# Designing a minibinder for a bacterial SH3 domain-containing protein

The target is a bacterial SH3 domain-containing protein.

Target sequence: METKSYLVVQAHTSAYPEPITFEKGAPLVIGEKYEGPEDWDDWFFCDTPGQRGGWVPAQLIEVINGTNARARDDYTAKELNVREGDALLGLKILNGWCWCSNPDSSESGWVPLANLRETCP

Starting minibinder: LAERLFRELTGDQQERMRRILRKLEAYIEAKAAGGDSEEAIDIVRRSSMAEEYAVQQYRRFARAGKSYEEFLAFMIRRMQ

All structures and outcomes described here are computational predictions, and none has been tested experimentally.

## Helices 2 and 3 against the target's loops

Q: Round 1 makes the mutation I41→D in binder helix 3. What does it do?

A: It is predicted to impair binding, so the starting design stays. I41 rests against target P37 and E38, but with aspartate there the model cannot place the binder reliably. Aspartate probably gives up nonpolar contact with the proline while bringing a negative charge close to the glutamate.

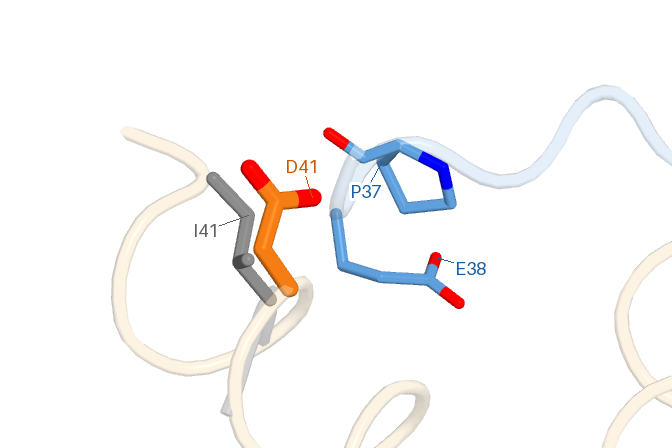
Binder I41→D laid onto the earlier design's pose, with the old side chain in gray, the new one in orange and target P37 and E38 in blue. Each close-up shows one of several predicted models, with close polar atoms joined by dashes; some don't hold up in repeat predictions, and the text doesn't count them.

Q: How does R16→G, in binder helix 2, fare in round 2?

A: It is predicted to be harmless, but brings no gain and is not kept. Arginine lies against target A15 and P17, whereas glycine only grazes A15. Some contacts elsewhere also lapse, and the backbone of binder R45 gains a hydrogen bond to target E38. The long arginine side chain seems dispensable.

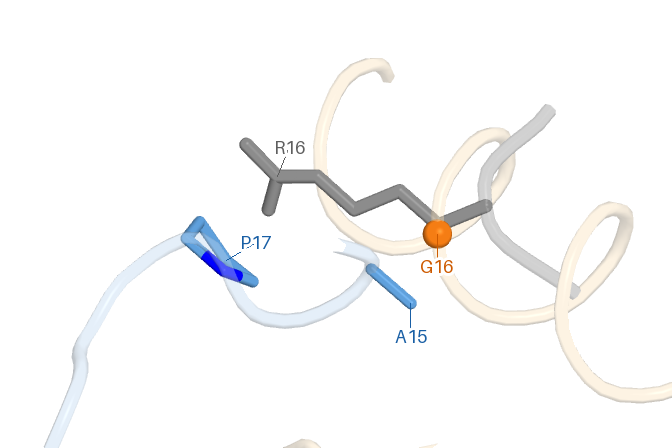
Binder R16→G beside target A15 and P17.

Q: Round 3 combines L1→Q at the binder's N-terminus, D12→E in helix 2 and I41→V in helix 3. What follows?

A: The variant underperforms in silico and is dropped. It has no dependable placement on the target. Of the original residues, only I41 makes steady contact, so the shorter valine may cover target P37 and E38 less well, although the other mutations could contribute.

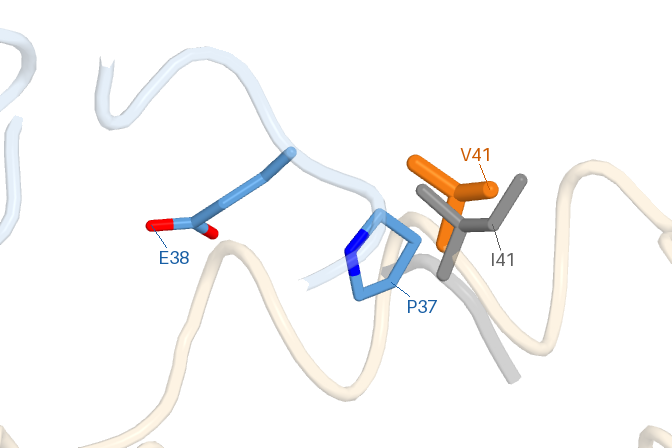
Binder I41→V with target P37 and E38.

Q: What happens in round 4, with R16→F in the binder?

A: By the model, this design is less likely to bind, and it is set aside. Arginine's contacts with target A15 and P17 give way to an uncertain binding position. Since glycine is tolerated here, the likelier problem is fitting a broad, rigid ring against the target loop.

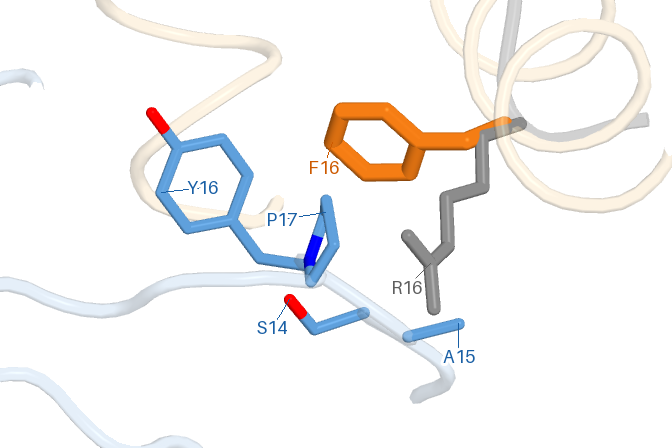
Binder R16→F next to target S14, A15, Y16 and P17.

## Helix 4 and the C-terminus

Q: Round 5 tries E52→Q in binder helix 4. How does it compare?

A: It is predicted to improve binding and becomes the best design so far. Glutamate touches target Y34 but sits near target E38, another negative charge. Glutamine keeps the Y34 contact and adds one with target W40. A neutral amide of similar size probably relieves the repulsion and settles more easily among these rings.

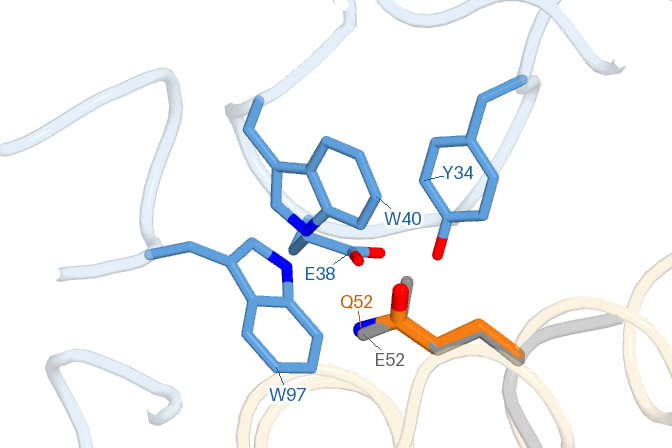
Binder E52→Q among target Y34, E38, W40 and W97.

Q: In round 6, the binder's C-terminal residue changes, Q80→Y. What is the result?

A: The mutation is predicted to be harmful and is not adopted. Either residue hydrogen-bonds to target R52 through its backbone, so the ring adds no contact of its own. Binder R78 loses its backbone bond to that arginine, while other contacts appear, including a salt bridge from binder R45 to target E38. These mixed changes do not explain the decline.

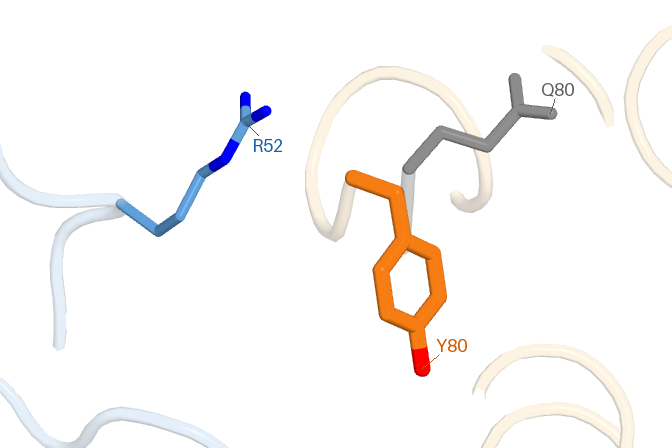
Binder Q80→Y beside target R52.

Q: What does Q56→F, in binder helix 4, do in round 7?

A: It is predicted to impair binding, so glutamine stays. Q56 hydrogen-bonds to target E32 and to the backbone of target K33 and E35, and leans on Y34 and E35. Phenylalanine's side chain cannot make those bonds, which may be why the model finds no convincing arrangement for the complex.

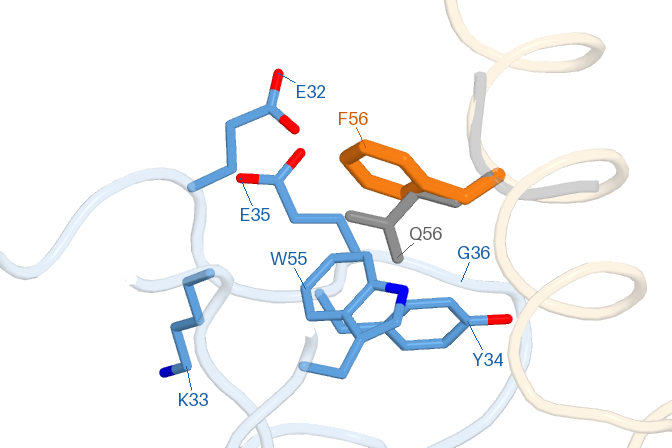
Binder Q56→F with target E32, K33, Y34 and E35.

Q: Round 8 changes the next binder residue, Q57→A. How does that go?

A: It underperforms the best design so far in silico and is discarded. Q57 donates a hydrogen bond to target E32, which alanine's methyl group cannot do, and the binder's placement becomes doubtful. Together with round 7, this suggests that the target's E32 region favors polar partners.

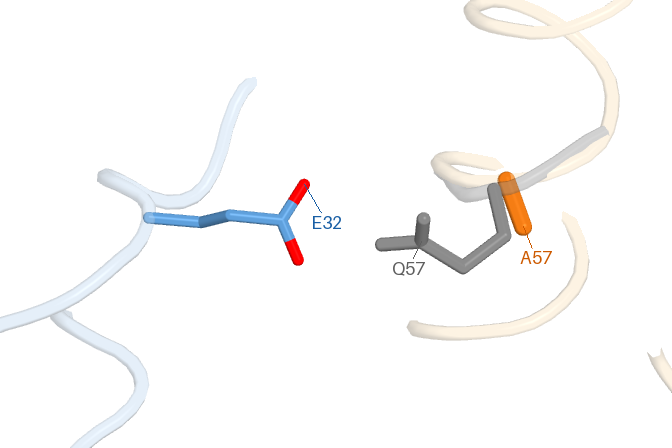
Binder Q57→A opposite target E32.

## The target's T13–P17 loop and aromatic surface

Q: Round 9 joins R19→F and E25→R, both in binder helix 2, with Q80→Y. What comes of it?

A: The combination is predicted to be harmful and is dropped. Beforehand, binder R19 touches target T13, E25 has no steady partner, and the Q80 backbone bonds to target R52. Afterward, the complex is too uncertain to assign contacts. Q80→Y underperforms alone, but the shares of the other mutations are unknown.

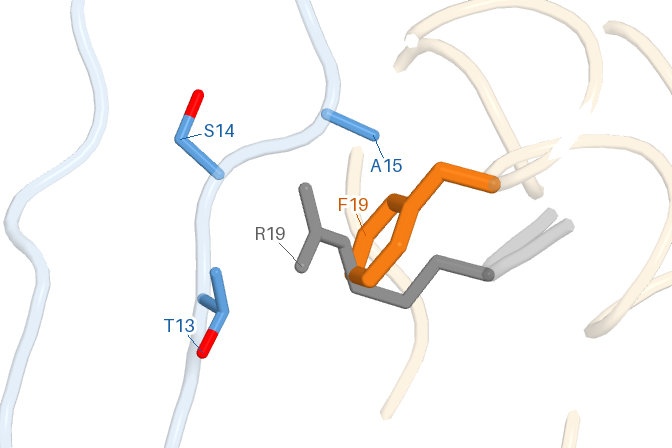
Binder R19→F near target T13, S14 and A15.

Q: What about round 10, with S48→Y in the loop before binder helix 4 and R78→I in helix 5?

A: The model makes this variant far less likely to bind, and neither mutation is kept. S48 skims target H12 through A15, E79 and W97, while the R78 backbone bonds to target R52. The variant has no trustworthy pose. Tyrosine may crowd the space around serine, though R78→I could also be responsible.

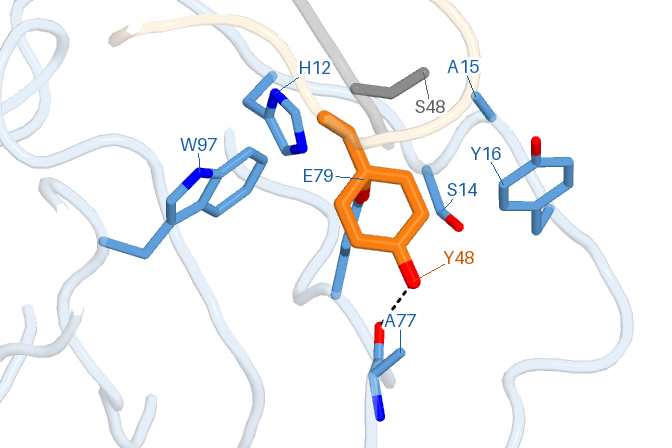
Binder S48→Y amid target H12, S14, A15, Y16, A77, E79 and W97.

Q: Round 11 combines binder mutations R19→F, Q52→R and Q80→Y. How do they fare?

A: Together they are predicted to improve binding, and all are carried forward. Binder R52 lies against target W40 and W97, where glutamine meets Y34 and W40. F19 keeps the contact with target T13, and Y80 keeps the backbone bond to target R52. Among other shifts, binder D36 reaches target P37 and binder R45 forms a salt bridge with target D39.

Arginine's flat, positive end often pairs well with tryptophan rings, making Q52→R a plausible source of the gain. Round 9 does not isolate it, because that variant also carries E25→R.

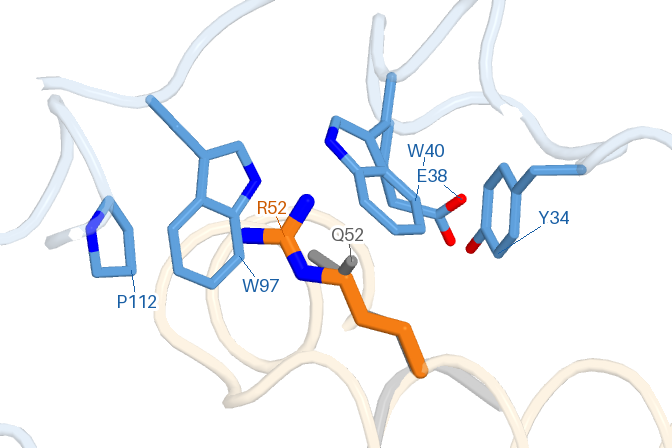
Binder Q52→R with target Y34, E38, W40, W97 and P112.

Q: Round 12 puts I41→E and S48→R into the binder. What is the effect?

A: The pair is predicted to impair binding severely and is rejected. The model no longer settles on a binding position. Glutamate replaces a nonpolar contact with target P37 and E38 and may repel the latter, while arginine may be too large for serine's place near target S14 and W97. Either or both could matter.

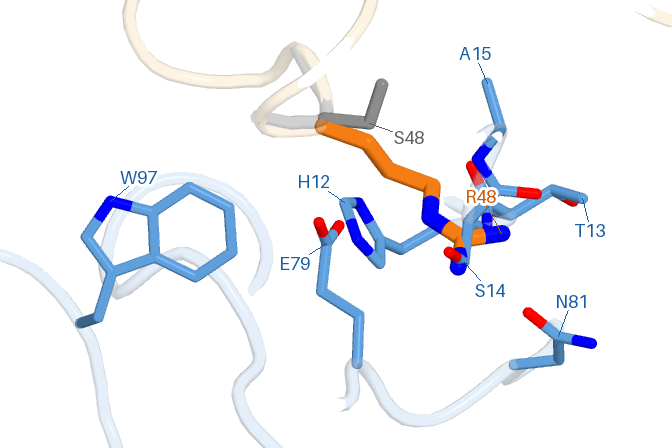
Binder S48→R laid onto the earlier design's pose, near target H12 through A15, E79 and W97.

Q: How does round 13 turn out, with R16→K in binder helix 2 and D36→N in the loop before helix 3?

A: It underperforms in silico, leaving the best design so far unchanged. Lysine touches target A15 instead of P17, and asparagine loses aspartate's contact with target P37. Binder R45 gives up its salt bridge to target D39, while binder R52 gains one to target E38. The losses may outweigh the gains, but neither mutation is tested alone.

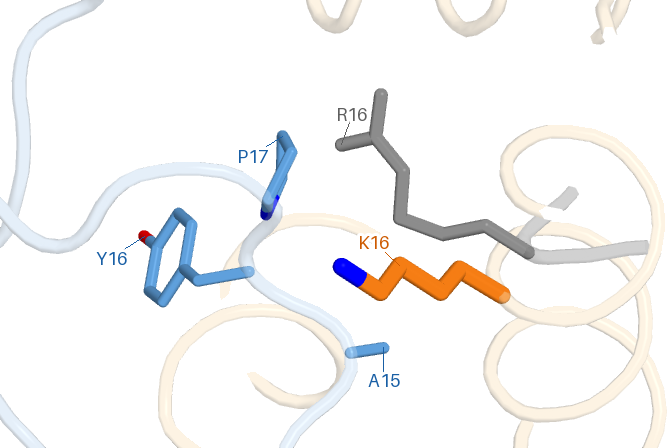
Binder R16→K beside target A15, Y16 and P17.

Q: Round 14 makes R52→Y in binder helix 4. What happens?

A: It is predicted to be very harmful, so arginine remains. In place of a complex with binder R52 against target W40 and W97, the model gives no reliable fit. An aromatic surface need not welcome another ring: tyrosine may lack the flexibility that lets glutamine or arginine fit here.

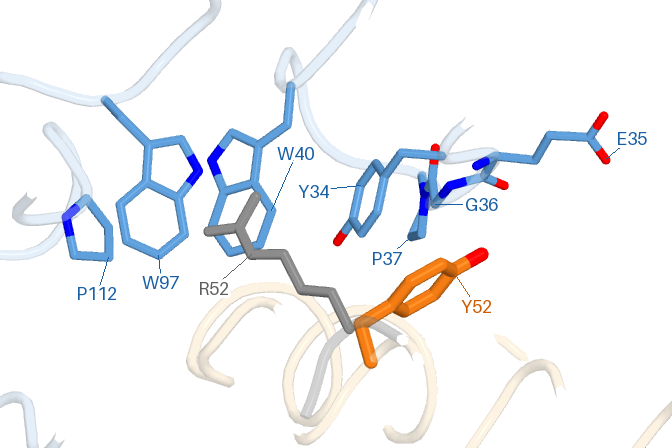
Binder R52→Y near target Y34 through P37, W40, W97 and P112.

Q: What does R16→P, in binder helix 2, do in round 15?

A: It outperforms the best design so far in silico and takes its place. Proline contacts target A15 and P17, whereas arginine in the preceding design meets only P17. Binder F19 gains contact with target A15, and binder S48 with target S14, though a few others lapse, including binder I20 with target A15. Proline often disrupts helices, but here its compact ring may fit closely against the target loop.

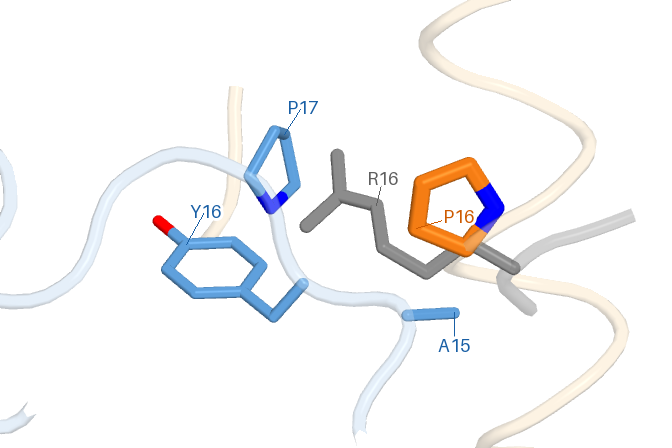
Binder R16→P with target A15, Y16 and P17.

Q: Round 16 tries S48→A in the loop before binder helix 4. How does it compare?

A: By the model, the variant is much less likely to bind, and serine stays. S48 rests against target S14, and removing just its hydroxyl leaves the binder without a well-defined pose. Crowding cannot readily explain this. The hydroxyl may support the loop's shape or the start of helix 4, although the contacts do not establish that.

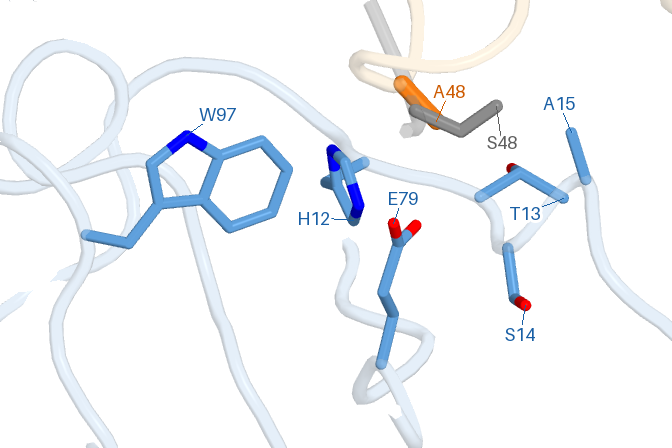
Binder S48→A among target H12 through A15, E79 and W97.

## Helix 4 along the target's acidic E32–E38 stretch

Q: Round 17 combines R59→Y in binder helix 4, R78→Q in helix 5 and Y80→F at the C-terminus. What results?

A: The set is predicted to impair binding greatly and is not kept. Binder R59 forms a salt bridge with target E38 and hydrogen-bonds to target Y34 and the E35 backbone, while tyrosine holds no steady contact. Binder R78 touches target F45, pairs with target D47 and bonds to the backbone of target R52, while glutamine only brushes that arginine.

F80 keeps its backbone bond and adds contact with target P17. Losing both arginines from acidic surroundings is the likely cost, though the mutations are not separated.

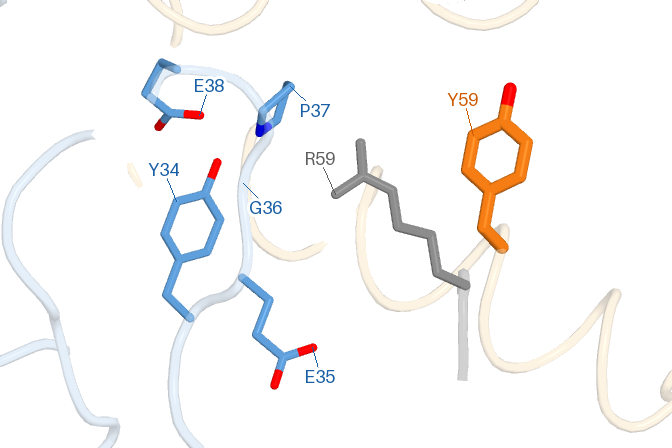
Binder R59→Y alongside target Y34 through E38.

Q: Round 18 pairs L1→S at the binder's N-terminus with R60→H in helix 4. What do they do?

A: They are predicted to be helpful, and both are kept. Position 1 has no lasting target contact before or after. Histidine replaces arginine's salt bridge to target E32 with a hydrogen bond, and binder Q56 now also rests against E32. The shorter side chain may allow a closer fit, but a contribution from L1→S cannot be excluded.

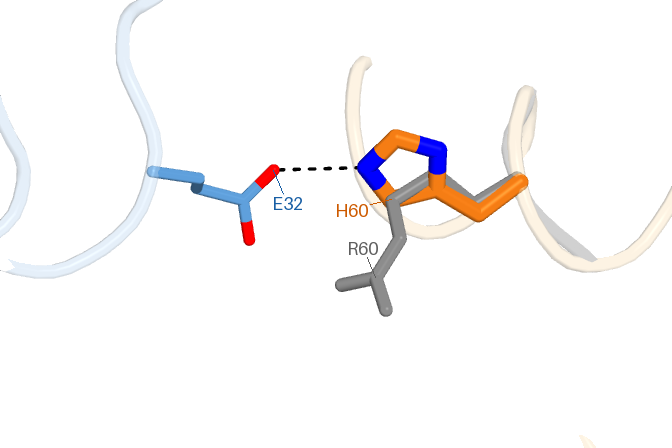
Binder R60→H opposite target E32.

## The whole interface

The best design overall comes from round 18 and is, by the model, far more likely to bind than the starting design. It carries L1→S, R16→P, R19→F, E52→R (by way of glutamine), R60→H and Q80→Y.

Final sequence: SAERLFRELTGDQQEPMRFILRKLEAYIEAKAAGGDSEEAIDIVRRSSMAERYAVQQYRHFARAGKSYEEFLAFMIRRMY

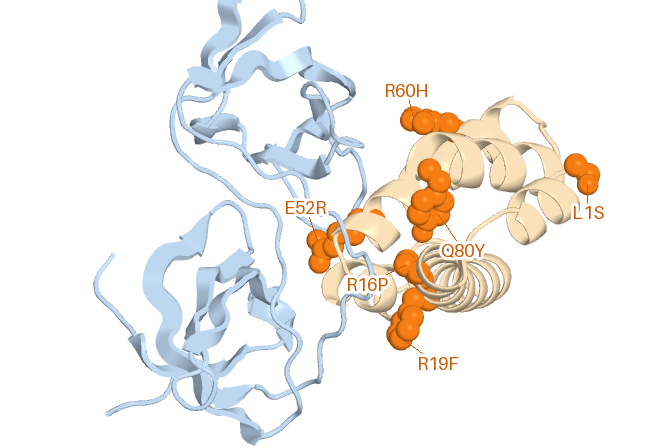
The final complex, with the target in pale blue, the binder in pale orange and side chains that differ from the start as orange spheres.

The predictions favor an interface built around binder helix 4. Its M49 nestles among target W40, W43, W55, W97 and W110, and its Y53 meets target F45 and W55, although neither position is mutated in any round. At binder position 52, they favor flexible glutamine or arginine and disfavor glutamate and tyrosine.

The target's acidic residues appear to want hydrogen-bond donors and positive charges. Binder Q56, Q57 and H60 engage target E32, while binder R45, R59 and R78 pair with target D39, E38 and D47, respectively. Against the target's loops, the model prefers compact proline at binder position 16, nonpolar isoleucine at 41 and small, polar serine at 48.

The predictions argue against acidic side chains near target E38, bulky aromatic rings at binder positions 16, 52 and 56, replacing binder S48, and removing the polar side chains that face target E32.